Client: The target is the bacterial sulfur carrier protein CysO: MNVTVSIPTILRPHTGGQKRVSASGDTLGAVISDLEANYSGISERLVDNGKLHRFVNIYVNDEDVRFSGGLDTEIADGDSVTILPAVAGG

The starting design is a 91-residue minibinder: SRSKALLKSLLSRLIDLIRNGVATEEIIRSWGMANYDLAEIIIDDNGIKSESARRLMTALKIFADNPDSVTEADEAAYIDAAEAFIREHLN

Modelled complex:
């Protein structure tokens, strides 16, 4: 599955300043592994101890993935993945 | 786009947090950062060049970069810009 991933400002040093990159995978976890293969160090900013890192929120097609299976969230071809900094009190 | 609905939700929630008097420095910073990043994507993807977009991005950058110096006037400017941006671009 091929997806577009939007990269927050705080993680753009890992992507050479790119705001949006392509990635592939059947689940969110696989997409993050694919990102790491191309952008070293980005996975440890997104995953902590097998779970999504507490300092980020990730949305697949406007749905917070914490409500759809976290790293096990299924990815369809052409899906949009948006990575944002976590918000306080939210 | 799918992201427009998310941005409308996040901008509106920050308005509510400010109006309810519960927007701490940490809330201003974190919501400012998240909304800045998402608004930038929407503005770029849709070629938006409006005054409301410029005002919105200015207000969000102040929140993200200088949350400890945010005044009531800065908060009001955010609300005004966000409401205009939502009305013009996210409905």
């Amino acid at each position: 599955m091929n997806v577009t991933v939007s990269i927050p400002t705080i993680l753009r040093p890992h992507t050479g300043g790119q705001k949006r990159v392509s990635a592939s995978g059947d689940t969110l976890g696989a997409v993050i592994s694919d990102l790491e293969a191309n952008y070293s160090g980005i996975s440890e900013r997104l995953v902590d101890n097998g779970k999504l890192h507490r300092f980020v929120n990730i949305y697949v097609n406007d749905e917070d993935v914490r409500f759809s299976g976290g790293l096990d969230t299924e990815i369809a071809d052409g899906d949009s993945v948006t990575i944002l900094p976590a918000v306080a009190g939210g | 786009s799918r992201s427009k609905a998310l941005l409308k939700s996040l901008l509106s929630r920050l308005i509510d947090l400010i109006r309810n008097g519960v927007a701490t420095e940490e809330i201003i910073r974190s919501w400012g950062m998240a909304n800045y990043d998402l608004a930038e994507i929407i503005i770029d993807d849709n070629g938006i060049k409006s005054e409301s977009a410029r005002r919105l991005m200015t207000a969000l950058k102040i929140f993200a970069d200088n949350p400890d110096s945010v005044t009531e006037a800065d908060e009001a400017a955010y609300i005004d810009a966000a409401e205009a941006f939502i009305r013009e671009h996210l409905n």

Where do they meet?

Consultant: Binder helix 1 lies against the target's Y59 and D62. Helix 2 runs from the target's L84–A88 stretch past P8 and T9 to the basic R12, K19 and R20. All structures and binding effects here are computed, not measured.

Client: Call the running best the template. Binder D37 touches target P8 and hydrogen-bonds to T9, I41 grazes S6 and R20, and D44 pairs with K19. Do D37Y, I41T and D44S reduce affinity?

Consultant: Yes, predicted affinity falls sharply. Y37 reaches target I7, P8, R12 and L84 but loses the T9 bonds, and S44 forms no salt bridge. The new packing apparently cannot replace those polar links.

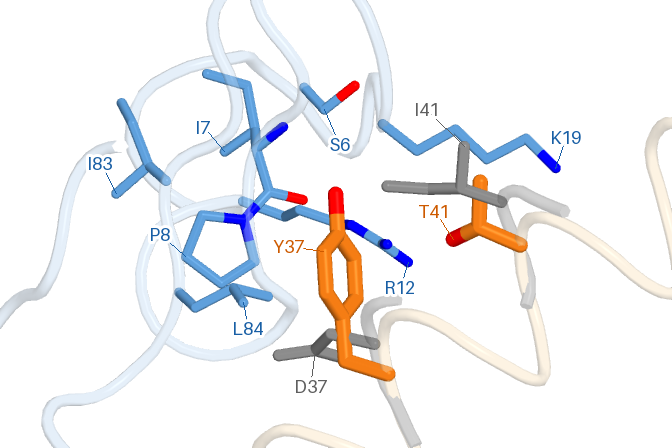
D37Y and I41T near target P8, R12 and L84, with old side chains gray, new ones orange and target residues blue. The close-ups each come from a single predicted structure, whose polar contacts are dashed; only those that persist from model to model count as bonds in the text.

Client: Binder A34 grazes target L84, P85 and V87, E40 pairs with R12 and K19, and D45 with R20. Are A34G, E40N and D45P beneficial, detrimental or neutral?

Consultant: Highly detrimental in the prediction, with no reliable pose. Two acids disappear, and glycine and proline may destabilize helix 2.

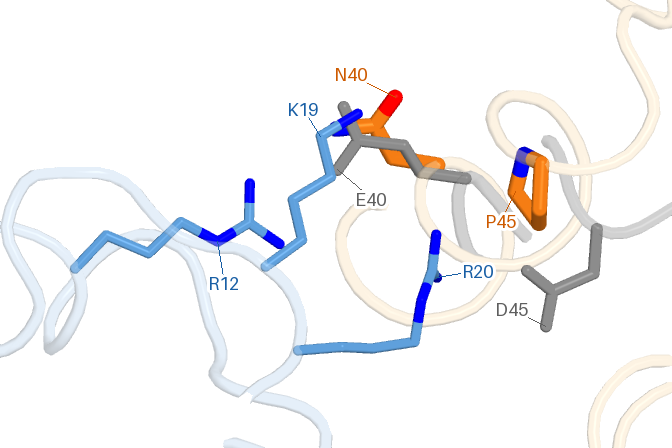
E40N and D45P beside target R12, K19 and R20.

Client: Binder S3 has a backbone hydrogen bond with target D62, I27 touches A88, and W31 touches V87 and bonds to A88. Do S3R, I27Q and W31Y leave affinity intact?

Consultant: Predicted affinity actually increases, so this mutant becomes the template. R3 pairs with target D62 and hydrogen-bonds to S80 and T82, while Q27 and Y31 keep the packing. Binder M33 gains target I10, and D37 gains R12. The added contacts may explain it, though no swap is isolated.

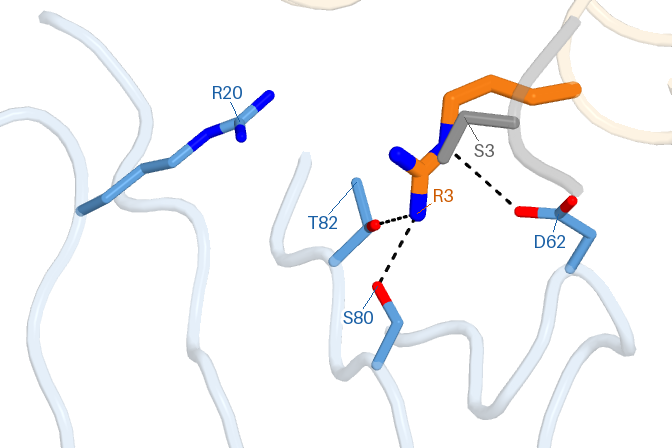
S3R beside target D62, S80 and T82.

Client: Binder Q27 touches target A88, A34 lies near P85, and D44 pairs with K19. Predict the consequence of Q27T, A34Y and D44Q.

Consultant: Probably far weaker engagement, with no trustworthy pose. Tyrosine may not fit alanine's space, and glutamine lacks the charge to pair with K19.

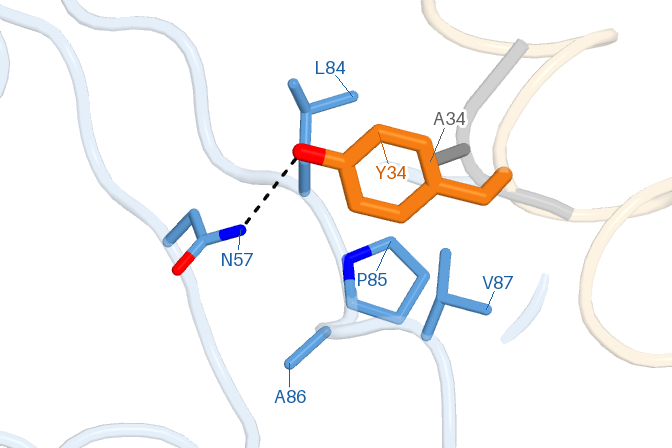
A34Y beside target L84, P85 and V87.

Client: Binder S30 bonds to target A88's backbone, D37 holds T9 and R12, and D44 holds K19. Should S30F, D37W and D44E be avoided?

Consultant: Together, yes: predicted binding drops steeply and the placement is uncertain. Bulky rings replace two small hydrogen-bonding groups, plausibly crowding the interface.

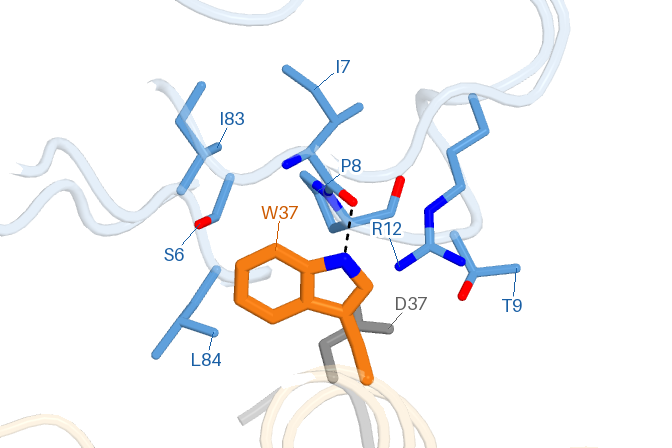
D37W beside target P8, T9 and R12.

Client: Binder R3 holds target D62, S80 and T82, R13 has no steady partner, and D45 pairs with R20. Is binding gained or reduced with R3H, R13H and D45E?

Consultant: Reduced, the model says. H3 still touches D62 and T82, H13 grazes target G90, and E45 only brushes R20. The salt bridges lost at 3 and 45 may contribute.

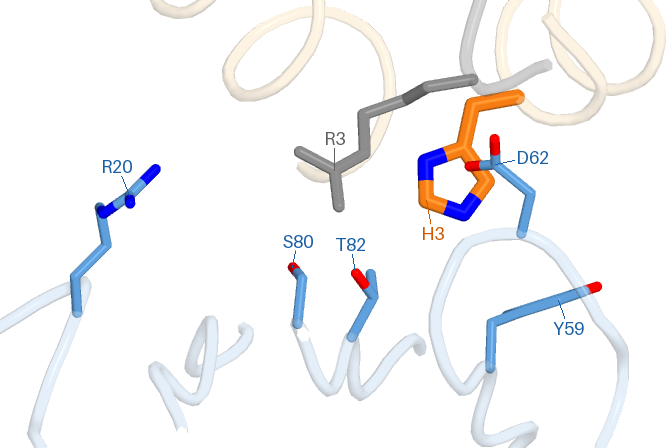
R3H beside target D62, S80 and T82.

Client: Binder Y31 rests on target V87, M33 on I10 and P85, and A34 grazes that patch. Do Y31T, M33P and A34V reduce affinity?

Consultant: Yes, they are predicted to. V34 packs against P85 and V87, but T31 loses contact and P33 merely skims P85. Thinner hydrophobic cover and a helix-straining proline are likely causes.

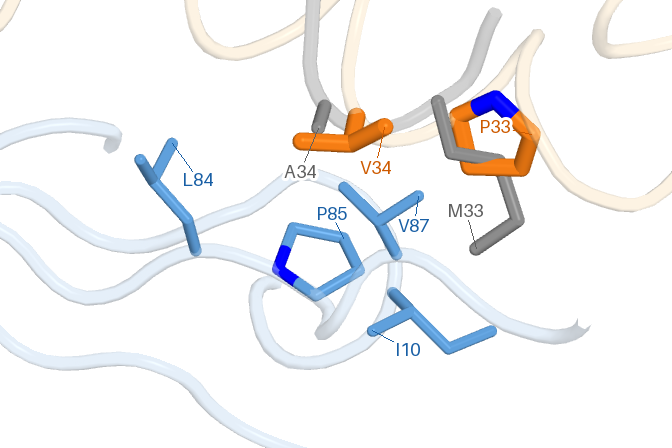
A34V and M33P near target I10, P85 and V87.

Client: Binder R13 has no regular contact, Q27 touches target A88, and M33 covers I10 and P85. Choose a label for R13Y, Q27Y and M33V.

Consultant: Strongly detrimental, as modelled. Y13 finds no partner, Y27 keeps A88, and V33 loses I10. Valine is short and suits helices poorly, but the contacts hardly explain so large a drop.

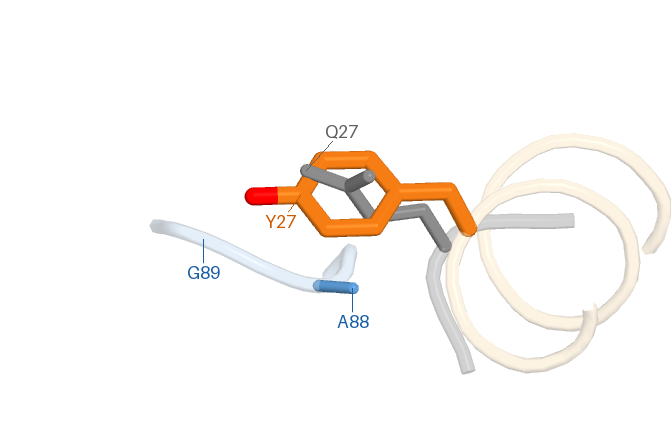
Q27Y beside target A88 and G89.

Client: Binder Q27 meets target A88, D37 holds T9 and R12, and D44 holds K19. Does affinity survive Q27V, D37I and D44N?

Consultant: No, expected affinity plunges, and no convincing pose emerges. Both acids are gone, and isoleucine's side chain cannot hydrogen-bond to T9.

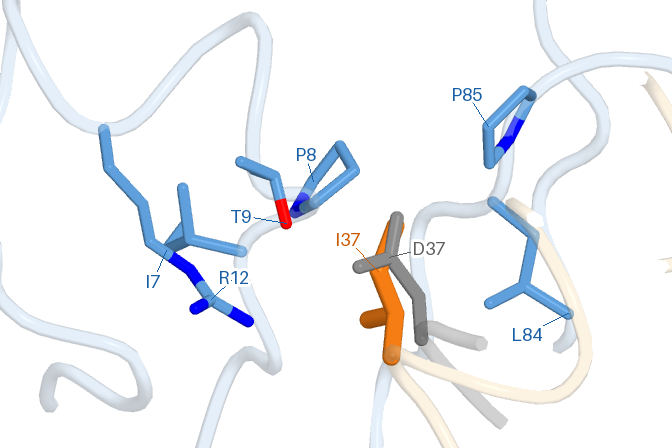
D37I beside target P8, T9 and R12.

Client: Binder R2 touches target D62, M33 covers I10 and P85, and D37 holds T9 and R12. What do R2Q, M33P and D37T do to engagement?

Consultant: Probably weaken it greatly. Q2 keeps D62, P33 loses I10, and T37 touches P8 and L84 without bonding to T9 or R12. A hydroxyl seems a poor substitute for the carboxylate, though proline may share the blame.

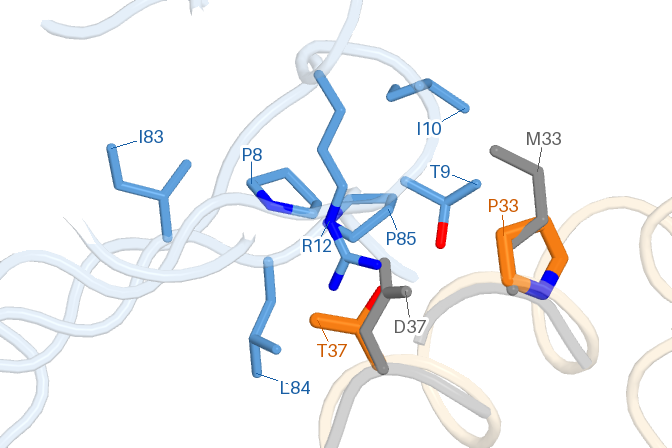
D37T and M33P near target T9, I10, R12 and P85.

Client: Binder L6 lies on target Y59, E26 on A88, and E40 pairs with R12 and K19. Should I avoid L6E, E26K and E40R?

Consultant: As a set, yes: computed binding falls heavily. E6 only grazes target N57 and Y59, while K26 and R40 lose contact. Arginine is probably repelled by the basic patch, and glutamate covers an aromatic ring poorly.

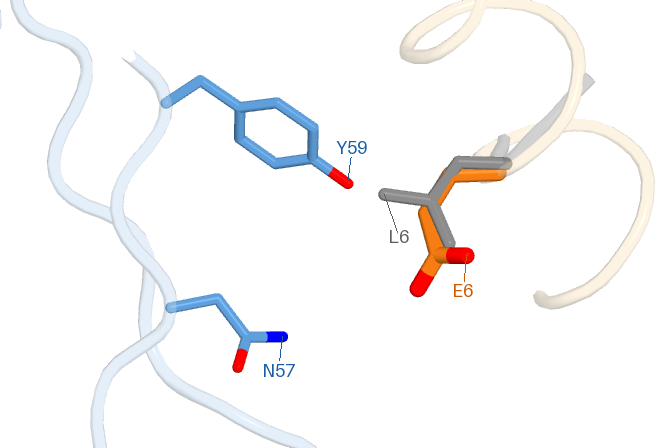
L6E near target N57 and Y59, with the old binder laid onto the new pose.

Client: Binder R13 and R29 lack steady contacts, and M33 covers target I10 and P85. Is binding gained or reduced with R13E, R29E and M33L?

Consultant: Neither; it is predicted to be about unchanged, so the template stays. L33 keeps both contacts, suggesting leucine can do methionine's job. Neither glutamate engages the target.

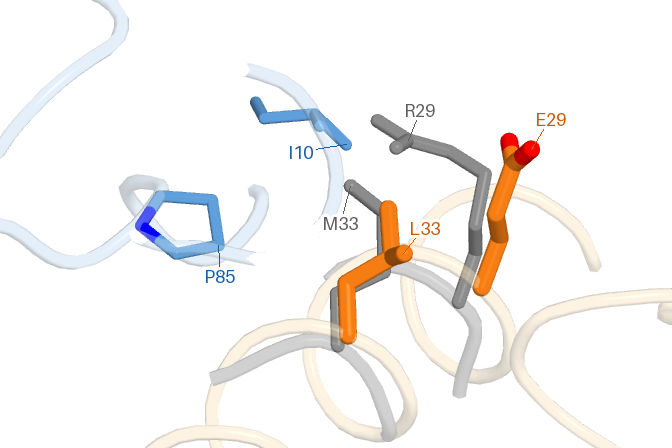
M33L and R29E, with target I10 and P85.

Client: Binder L6 touches target Y59, E26 touches A88, and D37 holds T9 and R12. Do L6H, E26Y and D37K reduce affinity?

Consultant: Yes, severely in the prediction, leaving no dependable pose. Lysine would put a positive charge beside R12, a likely source of repulsion.

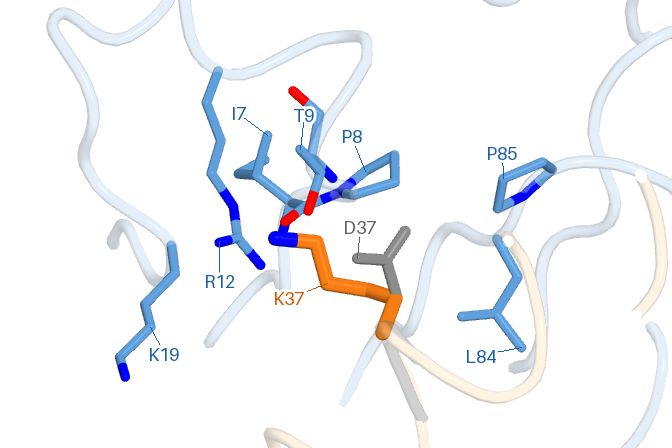
D37K near target T9 and R12, with the mutant laid onto the template's pose.

Client: Binder Y31 rests on target V87, A34 lies near L84 and P85, and D45 pairs with R20. How would you label Y31H, A34N and D45E?

Consultant: Very detrimental, by computation. H31 and N34 both touch V87, but E45 loses R20, which pairs with binder D44 instead. Polar asparagine may be unwelcome against this hydrophobic stretch.

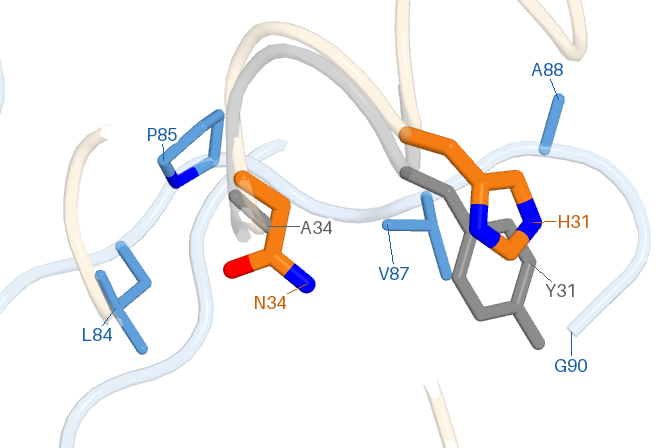
A34N and Y31H near target L84, P85 and V87.

Client: Binder E26 touches target A88, Y36 grazes T9, and E40 pairs with R12 and K19. Is affinity intact with E26D, Y36I and E40R?

Consultant: No, modelled affinity drops a long way. D26 scarcely reaches A88, and I36 and R40 make no steady contact. Reversing the charge facing two basic residues is again a suspect.

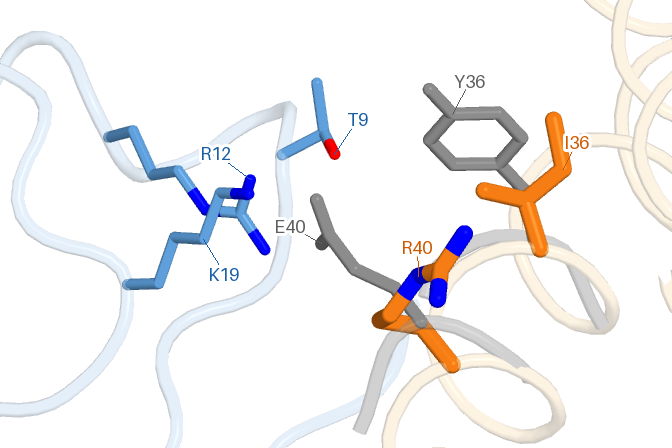
E40R and Y36I near target T9, R12 and K19.

Client: Binder R3 holds target D62, S80 and T82, L38 touches L84, and D45 pairs with R20. Predict the effect of R3K, L38I and D45E.

Consultant: Probably much weaker engagement. K3 keeps the salt bridge but loses S80 and T82, I38 keeps L84, and E45 misses R20. Binder E40 also loses target K19, so these conservative swaps may disturb how helix 2 sits.

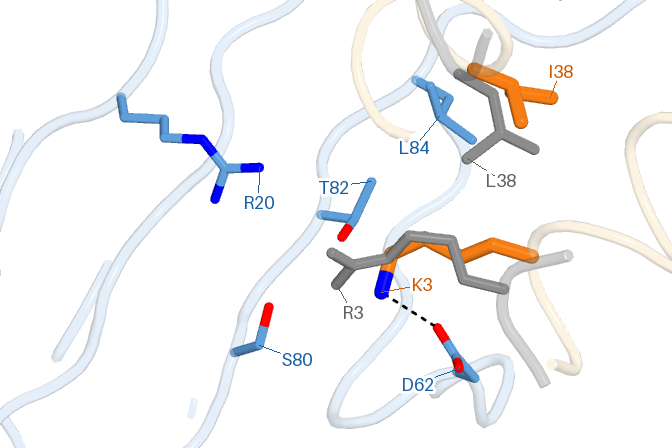
R3K and L38I near target D62, T82 and L84.

Client: Binder R3 pairs with target D62, Y31 rests on V87, and I41 on S6. Should R3L, Y31R and I41V be avoided?

Consultant: Not necessarily; they are predicted to be roughly neutral, and the template stands. L3 packs against target Y59 and D62, R31 keeps V87, and V41 only skims S6. Packing at position 3 may offset the lost salt bridge.

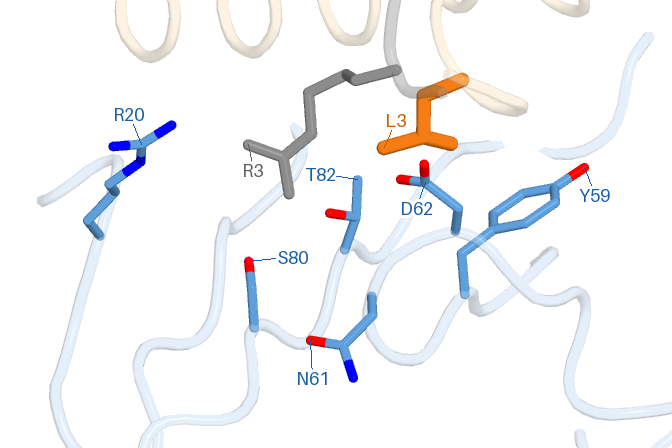
R3L beside target Y59 and D62.

Client: Binder R3 holds target D62, S80 and T82, while N46 and loop residue K49 have no steady partners. Is binding gained or reduced with R3F, N46D and K49E?

Consultant: Gained, in the prediction, making this the template. F3 packs against target Y59, D62 and T82, plausibly covering that surface well. D46 and E49 make no steady contact, but their negative charge could complement the basic patch, so F3 cannot take sole credit.

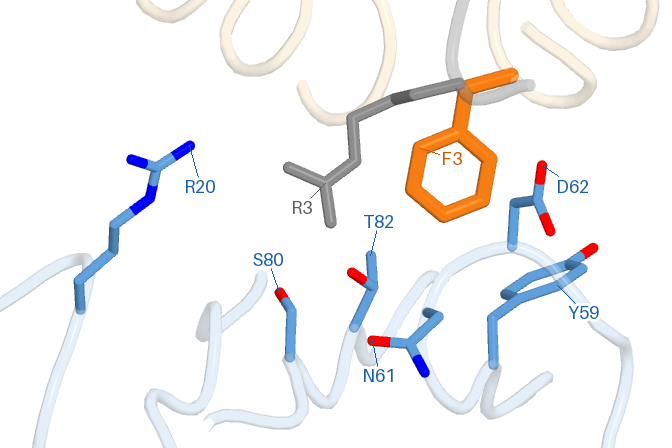
R3F beside target Y59, D62 and T82.

Client: Which design is best overall?

Consultant: That one, carrying S3F, I27Q, W31Y, N46D and K49E. It is predicted to bind far better than the start, with a confidently modelled interface. Its sequence is: SRFKALLKSLLSRLIDLIRNGVATEEQIRSYGMANYDLAEIIIDDDGIESESARRLMTALKIFADNPDSVTEADEAAYIDAAEAFIREHLN

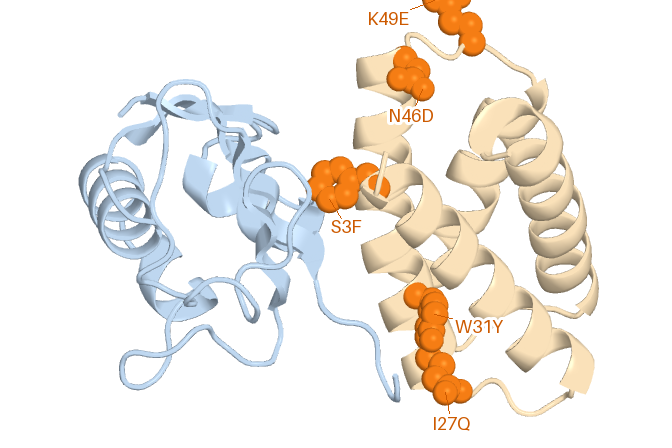
The final complex, target pale blue and binder pale orange, with side chains that differ from the start as orange spheres.

Client: So what does this target want?

Consultant: The predictions favor acids along binder helix 2: D37 for target T9 and R12, E40 for R12 and K19, D44 for K19, and D45 for R20. Every mutant altering one fares worse, although always alongside other swaps.

They also favor hydrophobic cover: methionine or leucine at binder 33 for target I10 and P85, L38 for L84, and a large side chain at 31 for V87, with S30 and A34 kept small. On helix 1, L6 covers target Y59. Position 3 accepts arginine or leucine near target D62, with phenylalanine in the best design.

They argue against positive charge at binder 37 or 40, bulky rings at 30, 34 or 37, proline within helix 2, and even lengthening D45 to glutamate.